# Fitting a minibinder to a DUF4126 protein

How can a small protein cover a greasy surface while accommodating the polar groups around it? The target, a DUF4126 domain-containing protein from Curtobacterium, presents helices where leucines and glycines lie beside threonines and arginines. All structures here are computed models, and all binding outcomes are predictions drawn from them, not measurements.

Target sequence: MERNVNLLSWIDLVTGGLLAGHGITTVRRTPLRARAQQMQRRGFEPGVPHALGIPALQVVSGLGLATAAVRRAHGSNLIGIGSAIAATALGGTRLVIDLEDGSVTNTTGGAAALTLAGVLRLLTSTRGRPVARVLALGAAAAAITFEAARRRRVLCSRSH

Starting binder: SDELKKLSKAAKKLIAKAVKVAGDDDDLLDEAFGLHFVILMALILFENADSDEERKKRAKKVKKAMKALSDFIDENEN

Predicted structure:
Amino acid sequence: MERNVNLLSWIDLVTGGLLAGHGITTVRRTPLRARAQQMQRRGFEPGVPHALGIPALQVVSGLGLATAAVRRAHGSNLIGIGSAIAATALGGTRLVIDLEDGSVTNTTGGAAALTLAGVLRLLTSTRGRPVARVLALGAAAAAITFEAARRRRVLCSRSH
Amino acid sequence: SDELKKLSKAAKKLIAKAVKVAGDDDDLLDEAFGLHFVILMALILFENADSDEERKKRAKKVKKAMKALSDFIDENEN
């Protein structure tokens, strides 16, 4: 329906713009060394690759989602699917970490919203294509699981 | 609508101030953007309400989300 198309386009535009804006603001306001130290303190090693990679991924996936919103693309395109996988992984990793730490913070609501927006785009982009859907959702789940498990391993090694 | 314009303008001012208060602390910046994202999603739902009753209910949710960001600013301004 036309109303549902407008809502999805608004969600993609806001999500994409905010992700890209967040990544750009991070790079402009916080020095790389400080960001890398923060990543390592949180259990994300190596710190420098995460300090560069996460903002870069926010910018790229944010622009991809915003592009999908402007073009009103409902079908599949590789950029839209890739961007949605990245957005789901970014939101989902933070959400899983918060749950594992038993720490629900002000960012948990934002992470949940980002994850839902990413999943919604994936489901829309893979409608009628069950193989693509399984692969896209699986890729997002694998990224979340890999990052969360690796972080857990790092933090566990420090307690000794 | 006039209420949407008012709420959107207030939210814009809040995020600008929250980013300034966060400074170069990446954890505070993450929190500010997360809270802002919740506000923006609430605004989208408010704009797309089907009835006056639902619109009033969703306006309260927008204001609650904005209060969370305002509290964040107050906690970190000093």

Each trial mutates the reference, the best binder so far, beginning with this one. Residues belong to the binder unless identified as the target's.

## The second helix and its neighbors

Trial 1. Hypothetically, would changing aspartate 26 to glutamate, leucine 29 to isoleucine and glycine 34 to alanine make binding worse or better?

Prediction: Worse. In the reference, Asp26 makes a backbone hydrogen bond to target Gln38, Leu29 rests against target Thr25 and Thr26, and Gly34 grazes target Gly110. Alanine might crowd that spot, but the variant cannot be placed reliably.

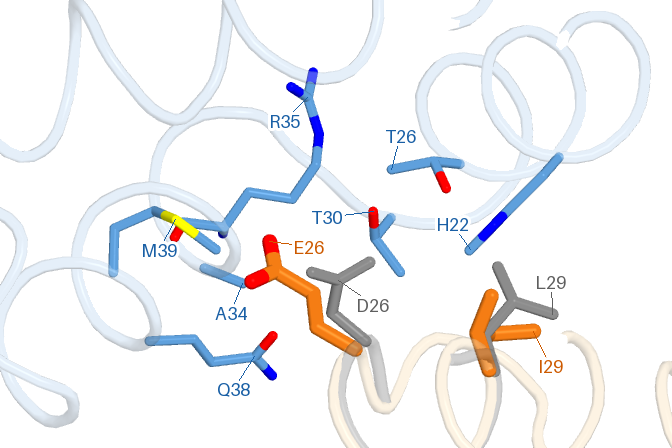
Aspartate 26 to glutamate and leucine 29 to isoleucine are overlaid on the reference pose, old side chains gray and new orange, with target residues including Thr26 and Gln38 blue. Here and below, any dashes link polar atoms that lie close in one sampled model; some don't hold up in repeat predictions, and the text doesn't count them.

Trial 2. How does a variant changing aspartate 30 to glycine, glutamate 31 to aspartate and histidine 36 to asparagine bind?

Prediction: More weakly than the reference. Asp30 ordinarily pairs with target His22 and Arg42, Glu31 hydrogen-bonds to target Asn106, and His36 touches target Leu18. The shorter replacements may fall short of these partners.

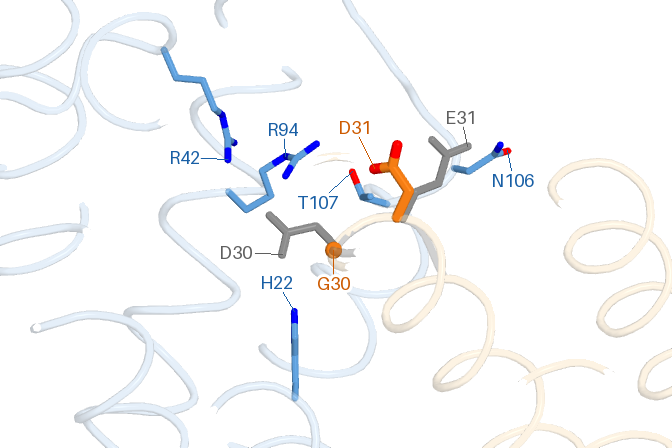
Aspartate 30 to glycine and glutamate 31 to aspartate are overlaid near target His22, Arg42 and Asn106.

Trial 3. What happens to affinity with phenylalanine 33 to leucine, phenylalanine 37 to tryptophan and methionine 41 to valine?

Prediction: It decreases. Both phenylalanines contact target Leu18, with Phe37 also reaching target Ala113 and Leu114, while Met41 only brushes the surface. Resizing the rings may spoil their fit, though no dependable pose confirms this.

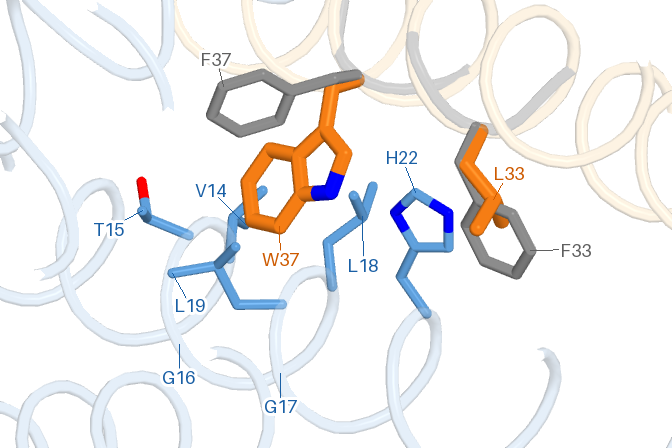
Phenylalanine 33 to leucine and phenylalanine 37 to tryptophan are overlaid near target Thr15, Leu18 and His22.

Trial 4. Does changing lysine 20 to glutamine and glutamate 31 to leucine improve or worsen binding?

Prediction: It worsens it. Lys20 hardly meets target Arg29, whereas Glu31 lies against target Asn106 and Thr107. Leucine cannot supply glutamate's hydrogen bond, a plausible cost.

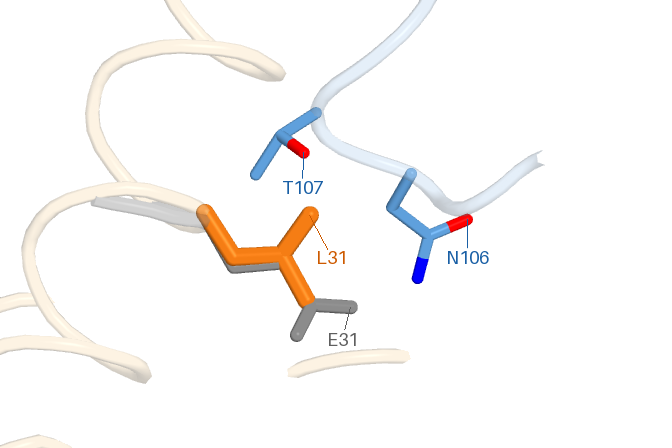
Glutamate 31 to leucine is overlaid beside target Asn106 and Thr107.

Trial 5. What's the verdict on phenylalanine 33 to tyrosine, methionine 41 to alanine and glutamate 47 to arginine?

Prediction: Unfavorable, with weaker binding. Phe33 sits over target Gly21, between target Leu18 and Thr25, where a hydroxyl may fit poorly. Met41 makes little contact and Glu47 none that lasts, but their mutations could also contribute.

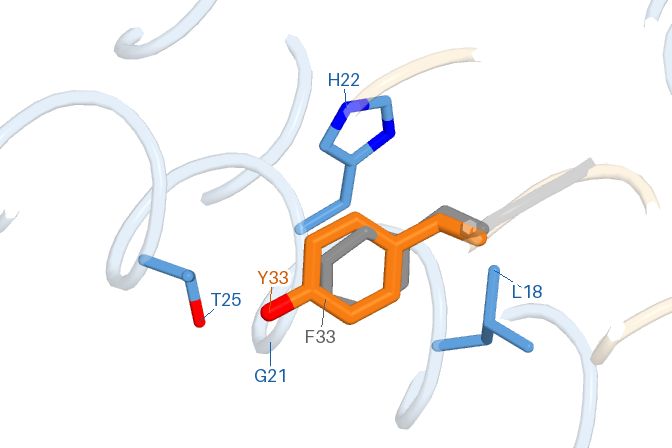
Phenylalanine 33 to tyrosine is overlaid against target Leu18, Gly21, His22 and Thr25.

Trial 6. Which way does affinity move with leucine 29 to serine, histidine 36 to valine and isoleucine 44 to valine?

Prediction: Downward. Ile44 nestles among target Trp10, Ile11 and Val14, and Leu29 and His36 also lean on the target. Shrinking all three probably thins the packing along the helix.

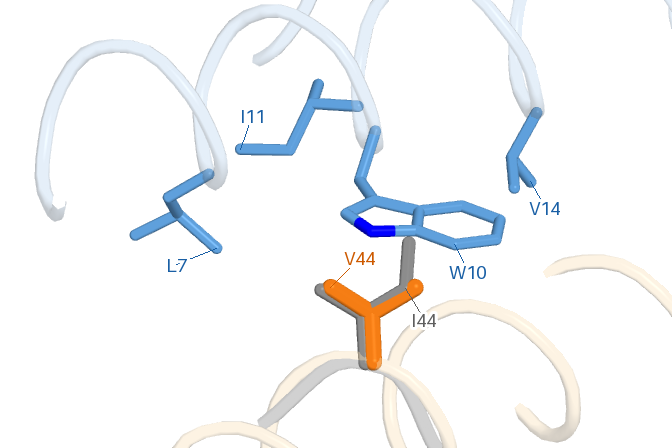
Isoleucine 44 to valine is overlaid beside target Trp10, Ile11 and Val14.

## Around the first loop

Trial 7. Would glycine 23 to tryptophan with glutamate 31 to serine make binding worse or better?

Prediction: Worse. Gly23 makes a backbone hydrogen bond to target Arg29. Tryptophan might distort this loop, and serine may not reach target Asn106 as Glu31 does. The starting design remains the reference.

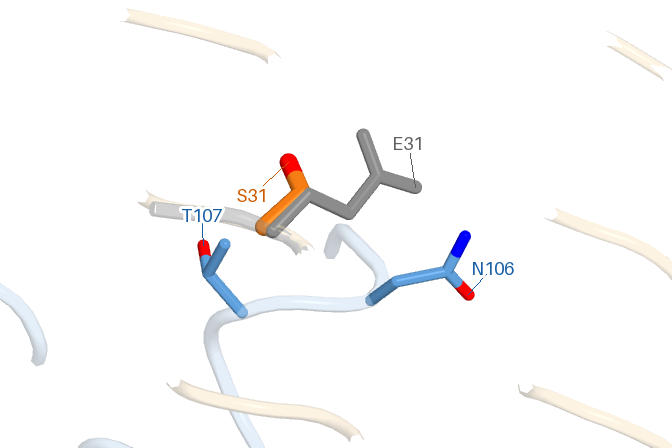
Glutamate 31 to serine is overlaid near target Asn106 and Thr107.

Trial 8. How does binding compare after changing valine 19 to methionine, aspartate 27 to leucine and leucine 29 to isoleucine?

Prediction: It is far tighter, and this variant becomes the reference. Leu27 settles against target Gln38 and Arg42, which Asp27 only skimmed. Ile29 keeps target Thr25 and trades target Thr26 for Arg29. Met19 retains the backbone hydrogen bond to that arginine but loses valine's packing. Elsewhere, Met41 gains contact with target Ile11, and Asp30 loses its salt bridge to target Arg42. Covering the carbon stems of polar side chains may explain the gain, but no mutation is tested alone.

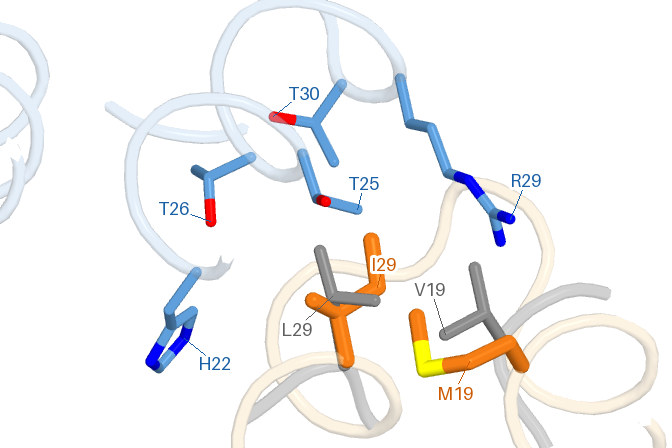
Leucine 29 to isoleucine and valine 19 to methionine appear with target Thr25, Thr26 and Arg29.

## Along the helical face and its flanking loops

Trial 9. How is affinity affected by isoleucine 29 to serine, isoleucine 44 to phenylalanine and asparagine 48 to isoleucine?

Prediction: It falls sharply. Serine likely gives up Ile29's packing against target Thr25 and Arg29, while phenylalanine may crowd target Trp10 and Val14. Asn48 only grazes target Arg3 and Leu7. The new contacts are uncertain.

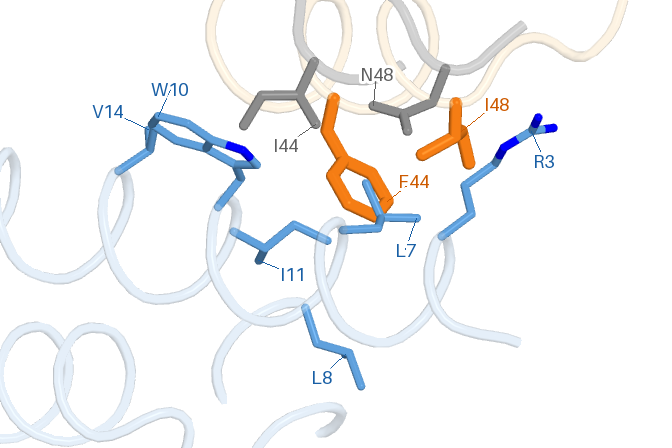
Isoleucine 44 to phenylalanine and asparagine 48 to isoleucine are overlaid near target Leu7, Trp10 and Val14.

Trial 10. Does methionine 19 to phenylalanine with aspartate 30 to arginine improve or worsen binding?

Prediction: It worsens it greatly. Met19's backbone bond to target Arg29 could in principle survive, but Asp30's hydrogen bond to target His22 is at risk. A long, positive side chain also seems ill suited to the target arginines nearby.

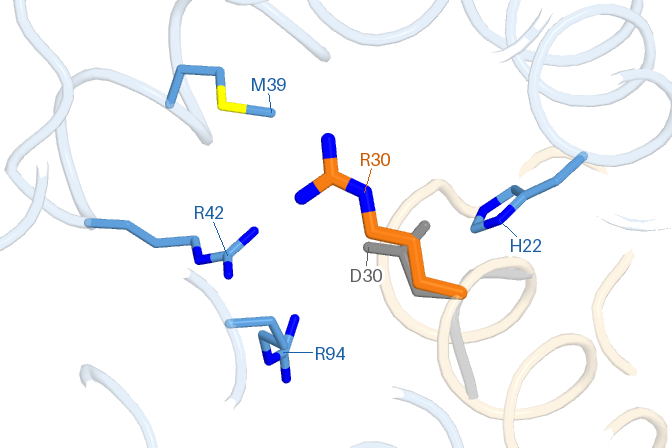
Aspartate 30 to arginine is overlaid among target His22, Arg42 and Arg94.

Trial 11. What's the verdict on phenylalanine 33 to glycine and valine 38 to glycine?

Prediction: Unfavorable, with much weaker binding. The ring spanning target Leu18 to Thr25 disappears, as does the side chain covering target Gly109. The glycines probably leave gaps and may loosen the helix too.

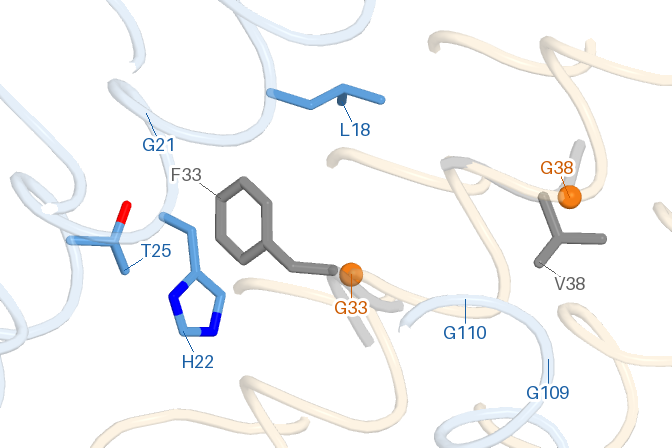
Phenylalanine 33 to glycine and valine 38 to glycine appear opposite target Leu18, Gly21 and Gly109.

Trial 12. Where does affinity go with phenylalanine 33 to glutamate, aspartate 50 to serine and alanine 68 to isoleucine?

Prediction: Steeply downward. A charge replaces the well-packed ring, and serine cannot keep Asp50's salt bridge to target Arg3. Either could be costly. Ala68, in the third helix, has no stable target contact.

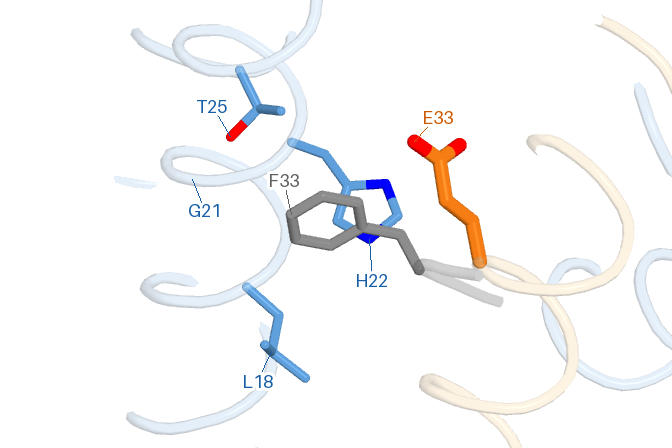
Phenylalanine 33 to glutamate appears beside target Leu18, Gly21, His22 and Thr25.

Trial 13. Would aspartate 25 to threonine with asparagine 48 to tryptophan make binding worse or better?

Prediction: Far worse. Asp25 merely brushes target Thr30, and Asn48 target Arg3 and Leu7. Such light contacts do not explain the loss, although tryptophan may be too bulky here.

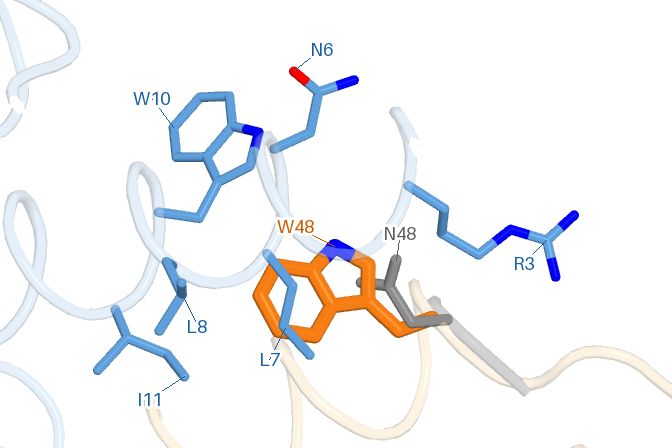
Asparagine 48 to tryptophan is overlaid near target Arg3, Leu7 and Trp10.

## The start of the second helix

Trial 14. How does a variant changing aspartate 30 to glutamine and histidine 36 to phenylalanine bind?

Prediction: Much more weakly than the reference. Longer, neutral glutamine may disrupt Asp30's pairing with target His22, while phenylalanine alters the ring touching target Leu18. The two effects cannot be separated here.

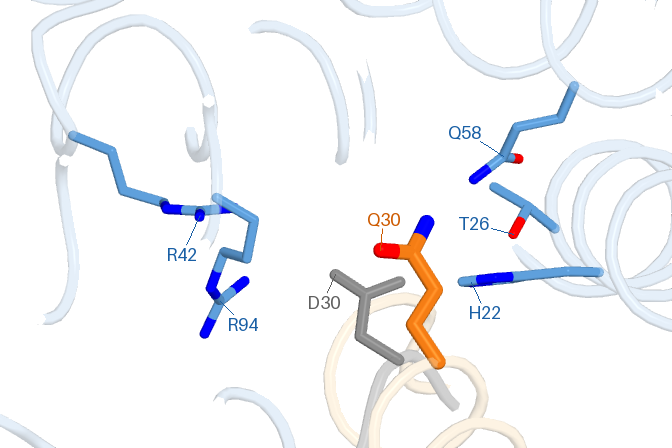
Aspartate 30 to glutamine is overlaid near target His22, Arg42 and Arg94.

Trial 15. What do aspartate 26 to glutamate and leucine 27 to phenylalanine do to affinity?

Prediction: It increases, and both mutations join the reference. Position 26 shifts from target Thr30 to Arg35, and position 27 from target Gln38 and Arg42 to Thr105, while Phe37 loses contact with target Gly110. The larger side chains may reach more suitable surfaces. Glu26, like Ile29, also features in the unfavorable first trial, a reminder that a group's outcome need not apply to each member.

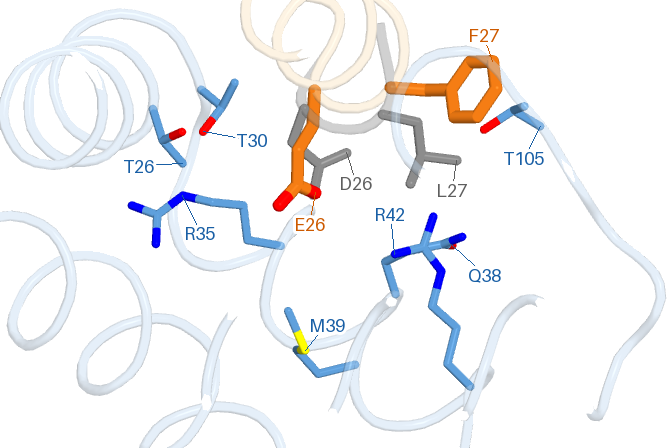
Aspartate 26 to glutamate and leucine 27 to phenylalanine appear with target Arg35, Gln38 and Thr105.

Trial 16. Does changing phenylalanine 27 to aspartate, glutamate 53 to aspartate and asparagine 76 to histidine improve or worsen binding?

Prediction: It worsens it. Position 27 exchanges packing against target Thr105 for a hydrogen bond to target Gln38 and a salt bridge to target Arg42. Phe37 regains target Gly110, but Ile29, Asp30 and Phe33 lose packing against target Thr25, His22 and Leu18, respectively. Positions 53 and 76 make no lasting contact before or after. The new polar bonds apparently fail to repay the lost packing.

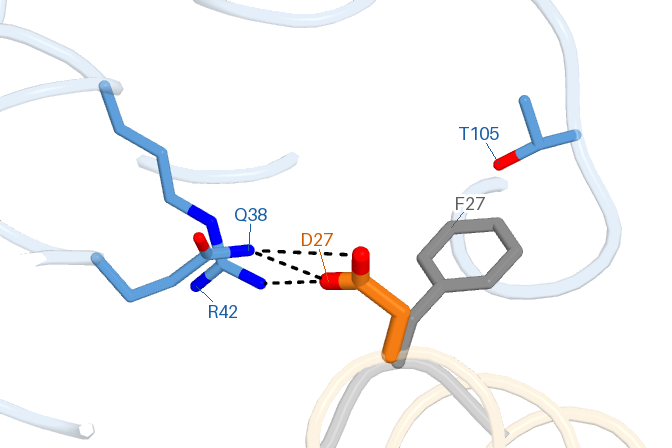
Phenylalanine 27 to aspartate appears with target Gln38, Arg42 and Thr105.

## What the target wants

The best design overall comes from trial 15. It differs from the start at Met19, Glu26, Phe27 and Ile29 and is predicted to bind far better, with a confidently modelled interface.

Final binder: SDELKKLSKAAKKLIAKAMKVAGDDEFLIDEAFGLHFVILMALILFENADSDEERKKRAKKVKKAMKALSDFIDENEN

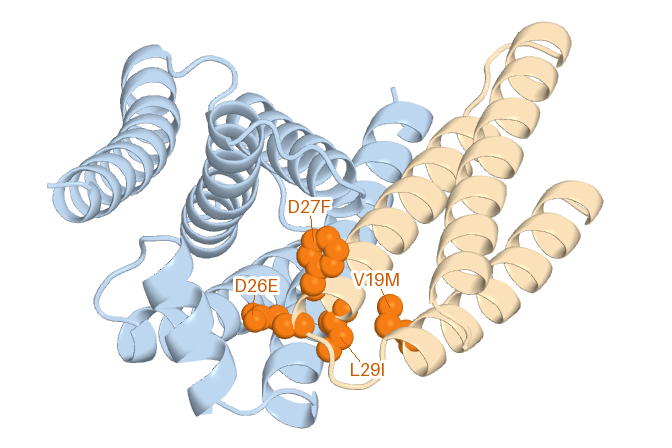
The whole final complex shows the target in pale blue and the binder in pale orange, with side chains that differ from the start as orange spheres.

The predictions favor a largely hydrophobic stripe on the second helix: Phe33 and Phe37 around target Leu18, supported by His36 and Leu40, with Val38 over target Gly109 and Met41 and Ile44 against target Ile11. Near the helix's start, they favor nonpolar side chains at 27 and 29, despite the polar surroundings.

The favored polar groups have specific partners. Asp30 meets target His22 and Arg94, Glu31 meets target Asn106, and Asp50 meets target Arg3, while the backbone at 19 and 23 holds target Arg29.

Because the mutations come in groups, individual rules remain inferences. Still, the predictions argue against replacing Phe33, giving up the acids at 30 and 31, placing aspartate at 27 or serine at 29, resizing Ile44, or adding hydrophobic bulk at 48.